# Interface changes in a minibinder for ribosome-binding factor A

The target is ribosome-binding factor A from *Desulforamulus reducens*, a protein that assists maturation of the small ribosomal subunit. Its site spans an exposed β-sheet and the helices beside it, and the binder is a 92-residue miniprotein.

Target sequence: MSHRPERVAEAIKKEVADLIRNDIKDPRIGFVTITGVEVTRDLSFAKIFISVMGSDAHRQETLSILQKSAGYMRSEIGRRIKLRHAPELIFKLDTSLDHGTRIAEILHEINSQEAKPTHE

Starting binder sequence: SANLLQFVLAKGKNTLTVNLSGDLSGYSPEEKEEILRFFKRIMVVLVFREARKMKGLTEEKRKKIISQLRELFKKFRAAAKKGPINITFEIV

Co-folded model of the target and the binder:
Amino acid sequence: MSHRPERVAEAIKKEVADLIRNDIKDPRIGFVTITGVEVTRDLSFAKIFISVMGSDAHRQETLSILQKSAGYMRSEIGRRIKLRHAPELIFKLDTSLDHGTRIAEILHEINSQEAKPTHE
Amino acid sequence: SANLLQFVLAKGKNTLTVNLSGDLSGYSPEEKEEILRFFKRIMVVLVFREARKMKGLTEEKRKKIISQLRELFKKFRAAAKKGPINITFEIV
């Protein structure tokens, strides 16, 4: 059970976040958030969904930089999580953050000021 | 290097724990507001994605989550004015 895809995905999420923060020394990488990790059942591939602040061009540039570093990160993840065969890392932009009507409705509700009843 | 907004869910019966770290000391007030808008979007998506998996997302629970997210964003804004961010917040 220690190698269930869901547990491996959570471990990869934590370790990739740490690697991006501390080890990838490219100043073109801005604010990046890992929004999800999906690992195949046989542990061959890990899809790493990211959200990047900025323009579409900046998002694509960041994706390219991270994908070029994927081999390095794969090697480090194998060592840190103690996997005999670490999954190949595939970075994807999480576009669901930009287009969800339910998300927009919730954000509107959060940003709305609701007057608190005055008690005294 | 990169400032990464990390979202980690700790498993309790009815809780979601948000851990957030970063350092915004080098950013203008306008850039900090842009970052906050980005953070709000991420948190809404991730928190409600996990809340739907837990089943029993009633309208009352939904409104409670929205209220808690408002509080989290207030804490984020306050920390961002100081620069360093290290927030642990529970959504119940």
């Amino acid at each position: 059970m220690s190698h269930r895809p869901e547990r491996v995905a959570e471990a990869i999420k934590k370790e990739v976040a740490d690697l991006i923060r501390n080890d990838i020394k490219d100043p073109r990488i801005g604010f990046v958030t890992i929004t999800g990790v999906e690992v195949t059942r046989d542990l061959s591939f890990a899809k790493i969904f990211i959200s990047v602040m900025g323009s579409d061009a900046h998002r694509q540039e960041t994706l390219s930089i991270l994908q070029k570093s994927a081999g390095y990160m794969r090697s480090e993840i194998g060592r840190r999580i103690k996997l005999r065969h670490a999954p190949e890392l595939i970075f994807k932009l999480d576009t669901s953050l930009d287009h969800g009507t339910r998300i927009a409705e919730i954000l509107h509700e959060i940003n709305s000021q609701e007057a608190k009843p005055t008690h005294e | 290097s990169a400032n990464l907004l990390q979202f980690v869910l700790a498993k309790g019966k009815n809780t979601l724990t948000v851990n957030l770290s970063g350092d915004l000391s080098g950013y203008s007030p306008e850039e900090k507001e842009e970052i906050l808008r980005f953070f709000k979007r991420i948190m809404v998506v991730l928190v409600f994605r996990e809340a739907r998996k837990m089943k029993g997302l009633t309208e009352e629970k939904r409104k409670k989550i929205i209220s808690q997210l408002r509080e989290l964003f207030k804490k984020f804004r306050a920390a961002a004015k100081k620069g360093p961010i290290n927030i642990t917040f529970e959504i119940v």

All structures and outcomes here are computed, from an assessment of the interface in predicted complexes, and none is measured. Each candidate makes two changes to the binder and is compared with the baseline, the best design up to that point.

## Binder helix 1 across the target's sheet and C-terminal helix

The first candidate has alanine in place of Lys40 and glycine in place of Val44, and it scores below the starting design. In the baseline, Lys40 hydrogen-bonds to target Asn111, while Val44 rests against target Ile103, Ile106 and Leu107. The candidate has no reliably predicted placement. Glycine removes hydrophobic surface and tends to weaken helices, a plausible cause, though the lysine may matter too.

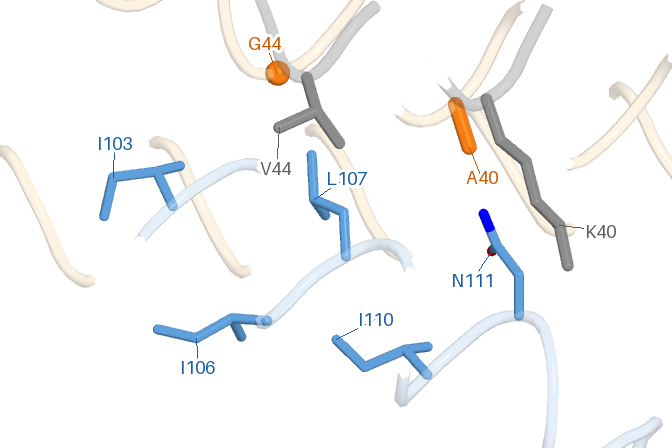
Glycine in place of Val44 and alanine in place of Lys40, with old side chains in gray, new ones in orange, and target Ile103, Ile106, Leu107 and Asn111 in blue. These views use one predicted model apiece and draw its polar contacts as dashes; the description keeps to bonds found in a majority of the models.

Arginine in place of Tyr27, with leucine in place of Phe38, also comes out behind in the prediction. Tyr27, in a loop, lies on target Phe31, and Phe38 in helix 1 covers target Ser51, Val52 and Met53. Both aromatic rings may help seat the binder, but the new complex is too uncertain to show what replaces their contacts.

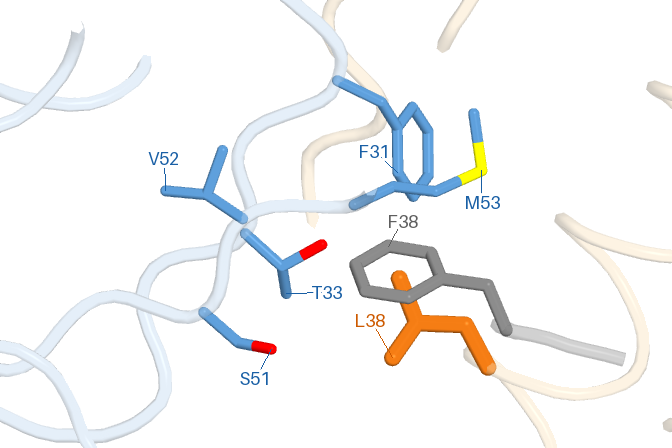
Leucine in place of Phe38, near target Phe31, Ser51, Val52 and Met53.

Valine in place of Arg41 and isoleucine in place of Val45 are together predicted to be harmful. Arg41 lies along target Leu97 and Leu107, close to the like charge of target Arg59, and Val45 meets target Leu97 and Ile103. Removing that charge does not rescue the pair. Isoleucine may crowd its site, although no dependable binding geometry emerges to confirm this.

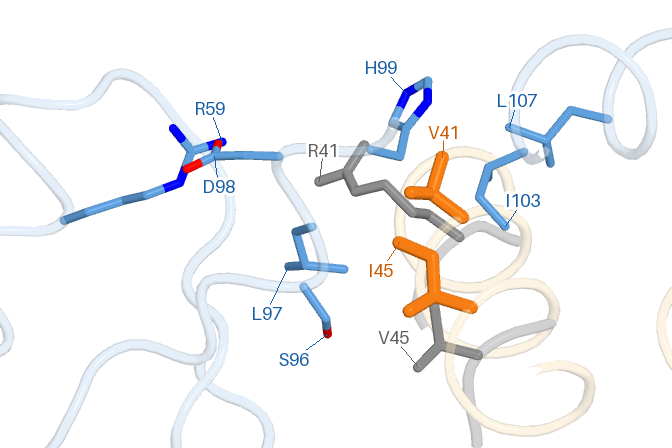
Isoleucine in place of Val45 and valine in place of Arg41, near target Arg59, Leu97, Ile103 and Leu107.

## Binder strand 1 and the middle of helix 1

With phenylalanine in place of Ala10 and alanine in place of Val45, the candidate comes out ahead and becomes the baseline. Ala10, in strand 1, has no consistent partner, whereas the ring lies against target Lys13 and Lys14, whose long hydrocarbon stems suit it. Ala45 still reaches target Leu97 and Ile103. Strand 1 also gains backbone hydrogen bonds, from Phe7 to target Thr33 and from Leu9 to target Lys13. The smaller residue may let the binder settle closer, but either change could be responsible.

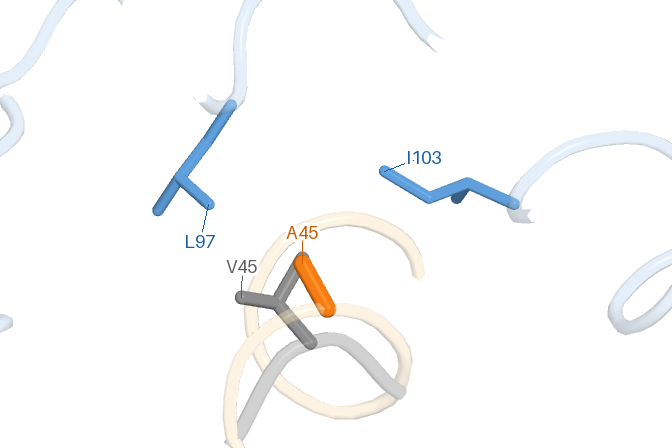
Alanine in place of Val45, beside target Leu97 and Ile103.

Valine in place of Ala45, combined with serine in place of Leu46, scores below this baseline. Valine meets the same target residues as alanine, so its bulk adds no partner. Leu46 rests on target Thr35, which serine hardly reaches, and binder Ile42 shifts from target Leu97 to Thr33. Crowding at 45 and a gap at 46 are both possible explanations.

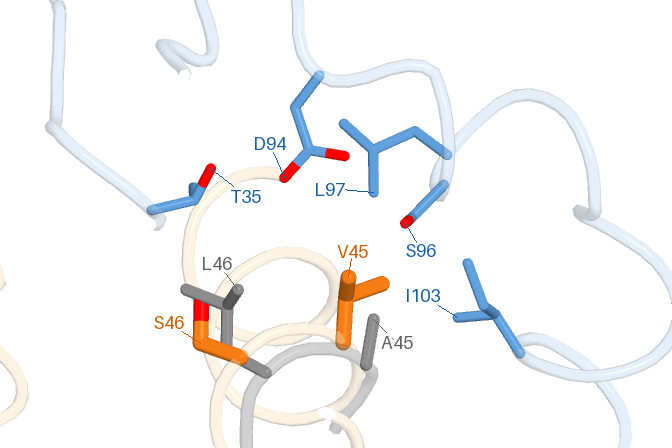
Valine in place of Ala45 and serine in place of Leu46, near target Thr35, Leu97 and Ile103.

Arginine in place of Lys11 and glutamine in place of Arg41 are predicted to be harmless, scoring about level with the baseline, which stays. Lys11 only grazes target Glu10, and arginine finds no lasting partner. Position 41 trades a hydrogen bond to the backbone of target Leu97 for contact with target Leu107, suggesting that its positive charge is dispensable.

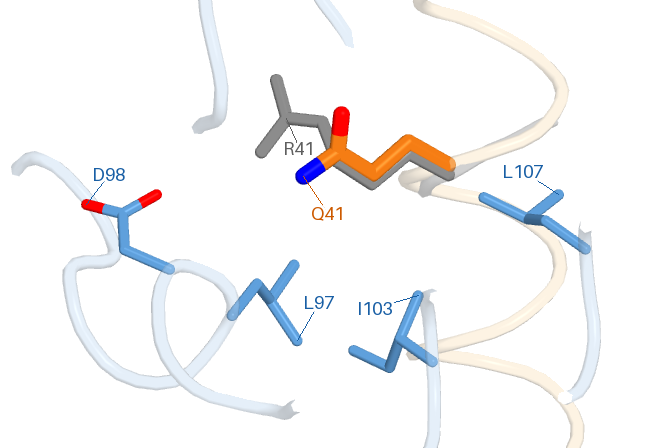
Glutamine in place of Arg41, near target Leu97, Asp98 and Leu107.

A candidate with methionine in place of Ile42 and tyrosine in place of Arg49 falls far behind in the prediction. Ile42 touches target Leu97. Arg49 forms a salt bridge with target Asp94 and a hydrogen bond to the backbone of target Thr35. Tyrosine cannot supply that charge pairing, a likely cost, but the candidate's placement is unreliable and methionine may contribute.

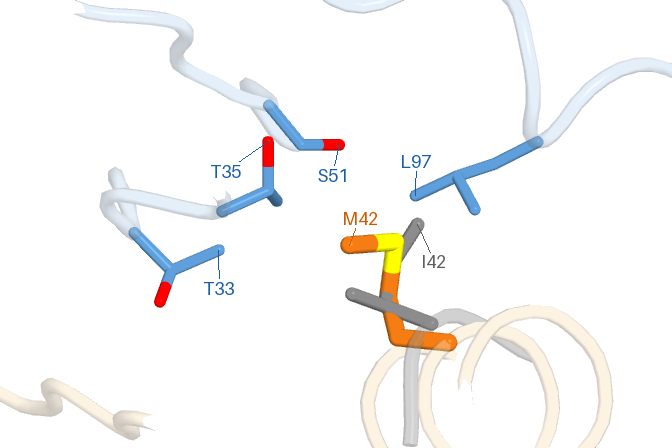
Methionine in place of Ile42, near target Thr33, Thr35, Ser51 and Leu97.

## The flanks of the interface

Asparagine in place of Phe10, with tyrosine in place of Arg70, scores below the baseline. Asparagine gives up the contact with target Lys13 and Lys14 and only brushes target Glu10. In helix 2, Arg70 hydrogen-bonds to target Gln113 and the backbone of target Glu109 and Ile110. Tyrosine lies against target Ile110, Gln113 and Glu114 without those bonds. The losses on both flanks seem to outweigh the added contact.

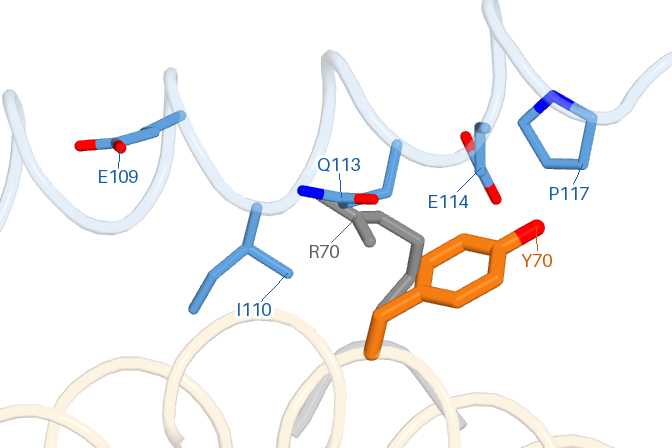
Tyrosine in place of Arg70, beside target Glu109, Ile110, Gln113 and Glu114.

The prediction puts glutamine in place of Leu46, paired with leucine in place of Phe48, behind the baseline. Glutamine keeps the contact with target Thr35 but makes it more polar. Leucine extends the reach of position 48 from target Ile106 to Arg102 and Ile103, while binder Ile66 loses Ile106. Touching more residues need not mean a better fit.

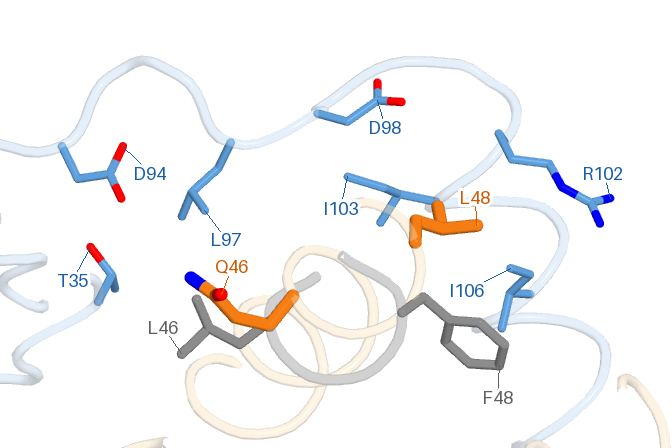
Leucine in place of Phe48 and glutamine in place of Leu46, near target Thr35, Arg102, Ile103 and Ile106.

Tryptophan in place of Glu34 and tyrosine in place of Phe48 are jointly predicted to be harmful. Either residue at 34, in helix 1, makes only glancing contact with target Met53. Tyrosine keeps target Ile106 and adds Arg102, but binder Ile66 again loses Ile106. Both replacements of Phe48 may thus disturb the neighboring packing, although the same loss of an Ile66 contact does not prove a shared cause.

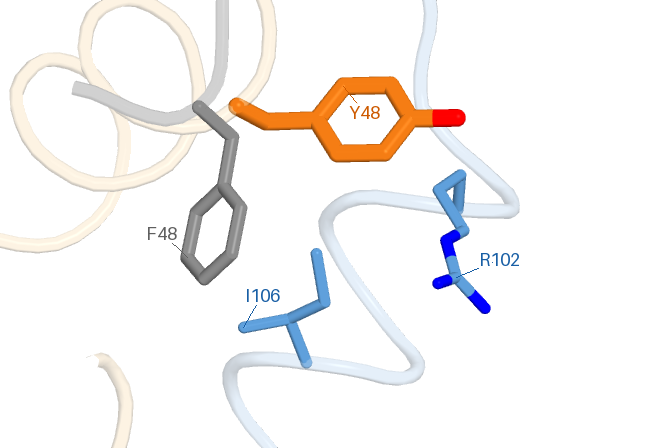
Tyrosine in place of Phe48, beside target Arg102 and Ile106.

With tyrosine in place of Ser1 and isoleucine in place of Arg41, the design comes out behind. The N-terminal residue goes from skimming target Lys25 to a backbone hydrogen bond with target Pro27. Ile41 touches target Ile103 but drops the bond to Leu97, and binder Gln6 and Ser21 lose their bonds to target Ala17 and Arg21, respectively. Given the valine and glutamine results, position 41 may prefer a long, flexible polar side chain to a β-branched one.

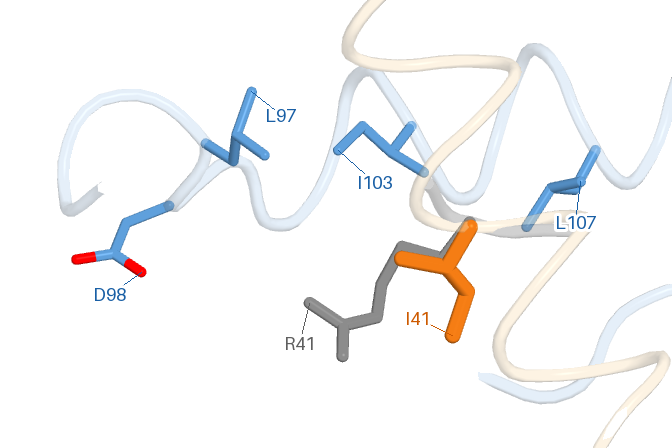
Isoleucine in place of Arg41, near target Leu97, Ile103 and Leu107.

## The edge and face of the target's sheet

Leucine in place of Phe7, together with glutamine in place of Ile42, scores above the baseline and replaces it. Phe7 contacts and hydrogen-bonds to target Thr33. Leu7 touches target Phe31 and Thr33, and its backbone pairs with target Val32 and Ile34, extending the target's sheet. Gln42 exchanges contact with target Leu97 for hydrogen bonds to target Thr33 and Ser51, whose hydroxyls suit an amide. Binder Phe39 also gains target Phe31. Both changes look useful, though neither is isolated.

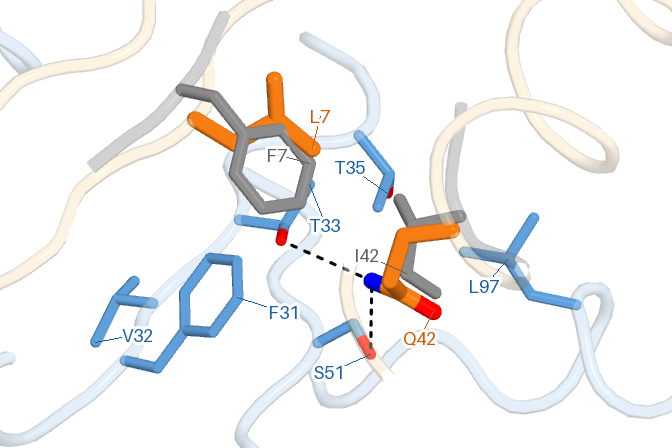
Leucine in place of Phe7 and glutamine in place of Ile42, near target Phe31, Val32, Thr33 and Ser51.

Alanine in place of Leu7 and glutamine in place of Phe38 come out behind the new baseline. Ala7 preserves the backbone pairing and the contact with target Thr33, but no longer reaches target Phe31. Gln38 keeps target Met53 while losing Phe31 and Val52. Strand pairing alone apparently cannot make up for thinner hydrophobic cover.

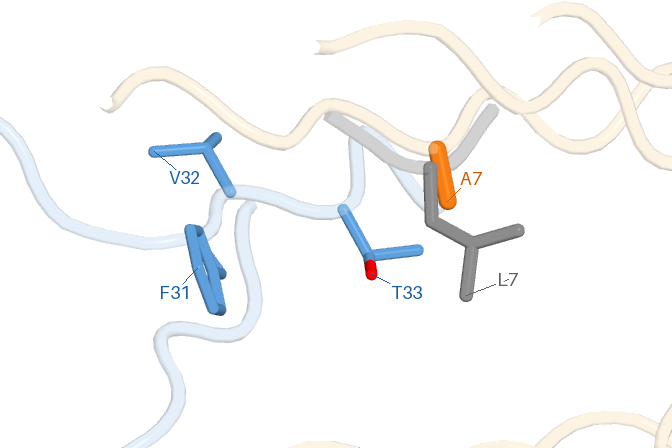
Alanine in place of Leu7, beside target Phe31, Val32 and Thr33.

Phenylalanine in place of Leu7, with isoleucine in place of Ala45, scores far below the baseline. Phe7 retains only target Thr33, losing the pairing with Val32 and Ile34, and Ile45 touches target Ile103 but not Leu97. Binder Phe38 and Phe39 both leave target Phe31. Extra bulk at one or both positions probably holds the binder away from the sheet.

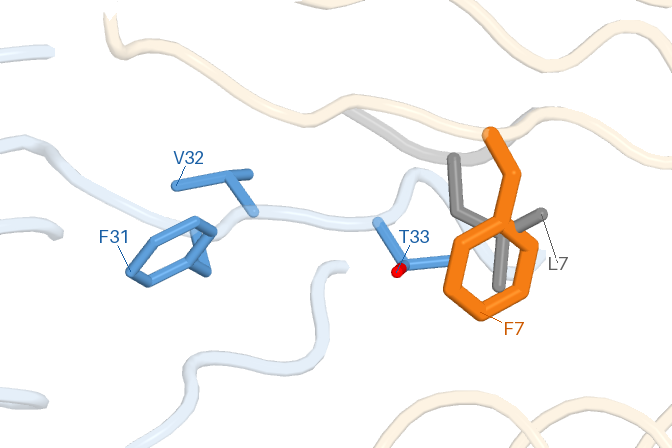
Phenylalanine in place of Leu7, beside target Phe31, Val32 and Thr33.

## Around target Phe31 and the adjoining strand

Proline in place of Leu4 and arginine in place of Met54 are predicted to be helpful, and this candidate becomes the baseline. Leu4, in the N-terminal loop, touches target Ile20, Arg21 and Ile29, whereas proline sits on target Phe31. Binder Leu24 and Tyr27 join it there as Leu7 and Phe38 withdraw, and binder Phe73 gains target Leu107. Proline stacks well on aromatic rings and may stiffen the loop. Loop position 54 has no stable target contact before or after, so the contacts reveal no role for it.

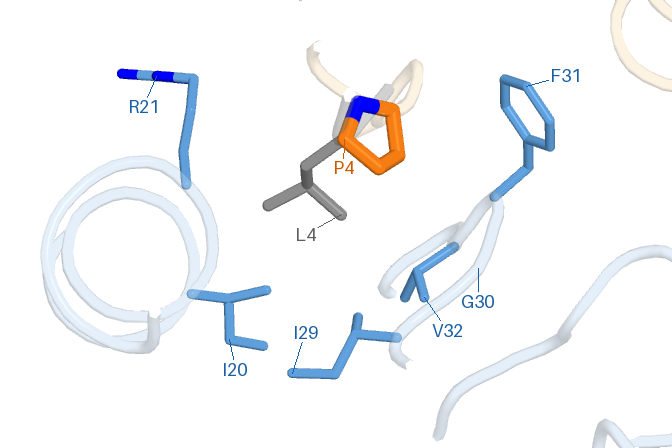
Proline in place of Leu4, near target Ile20, Arg21, Ile29 and Phe31.

Aspartate in place of Phe39 and asparagine in place of Arg49 leave the candidate far behind in the prediction, with no trustworthy placement. Aspartate puts a charge where a ring meets target Phe31. Asparagine is neutral and shorter than the arginine that reaches target Asp94 and Thr35. This echoes the tyrosine result at 49, although either change could be costly.

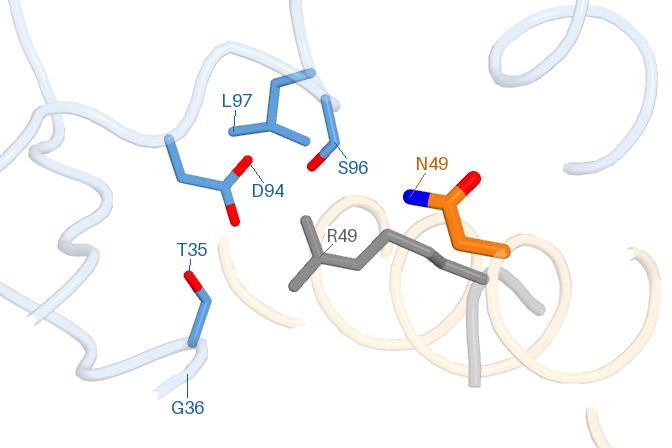
Asparagine in place of Arg49, near target Thr35, Asp94 and Ser96.

Serine in place of Leu5, combined with lysine in place of Phe10, scores far below the baseline. Ser5, in the N-terminal loop, still touches target Phe31 and pairs with Val32, and adds a backbone bond to target Gly30. Lys10 has no persistent contact, perhaps because target Lys13 and Lys14 repel it. Binder Leu7 and Val8 both lose target Ile34, suggesting that strand 1 loosens.

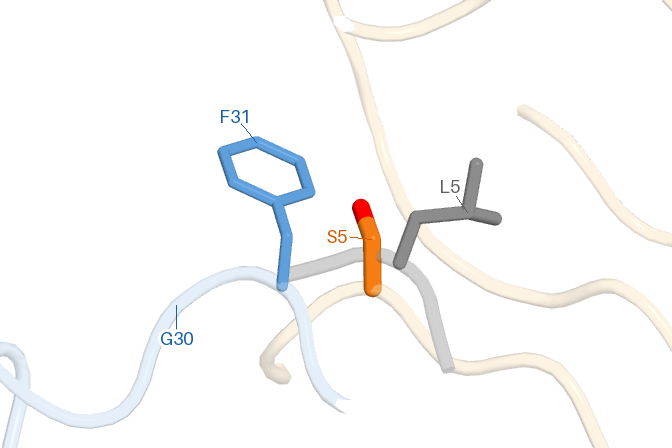
Serine in place of Leu5, beside target Gly30 and Phe31.

## What the target wants from a binder

The best design is the candidate that introduces Pro4 and Arg54, carrying forward Leu7, Phe10, Gln42 and Ala45. It scores far above the start, and its interface is predicted with confidence.

Final binder sequence: SANPLQLVLFKGKNTLTVNLSGDLSGYSPEEKEEILRFFKRQMVALVFREARKRKGLTEEKRKKIISQLRELFKKFRAAAKKGPINITFEIV

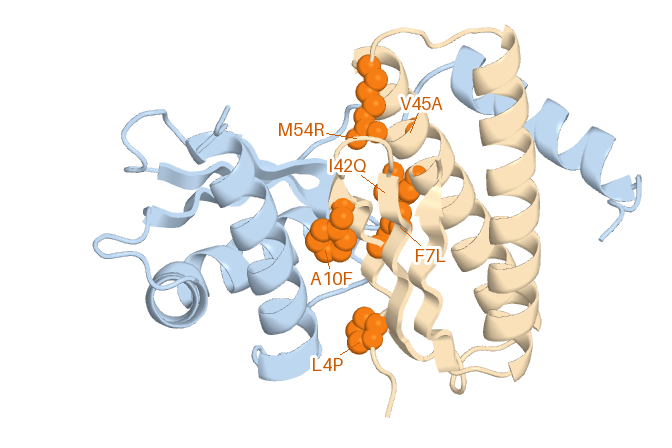
The final complex, with the target in pale blue, the binder in pale orange and side chains that differ from the start as orange spheres.

Since changes come in pairs, preferences at single positions are inferences. The predictions favor a binder strand that pairs with target Val32 and Ile34, with a mid-sized leucine at 7 and an aromatic ring at 10 against target Lys13 and Lys14. Target Phe31 suits a nonpolar cluster of binder Pro4, Leu5, Leu24, Tyr27, Ile35 and Phe39, with Phe38 nearby on target Met53.

Along helix 1, they favor an amide at 42 for target Thr33 and Ser51, a small residue at 45, leucine at 46 over target Thr35, and arginine at 49 for target Asp94. Position 41 appears to accept arginine or glutamine. Binder Val44, Phe48, Ile66, Leu69 and Phe73 cover the hydrophobic face formed by target Ile103, Ile106, Leu107 and Ile110, with Arg62 and Arg70 adding polar contacts at its edge.

The predictions argue against added bulk at 7 or 45, glycine at 44, β-branched residues at 41, polar or charged replacements at 10, 38, 39 or 46, and giving up Arg49.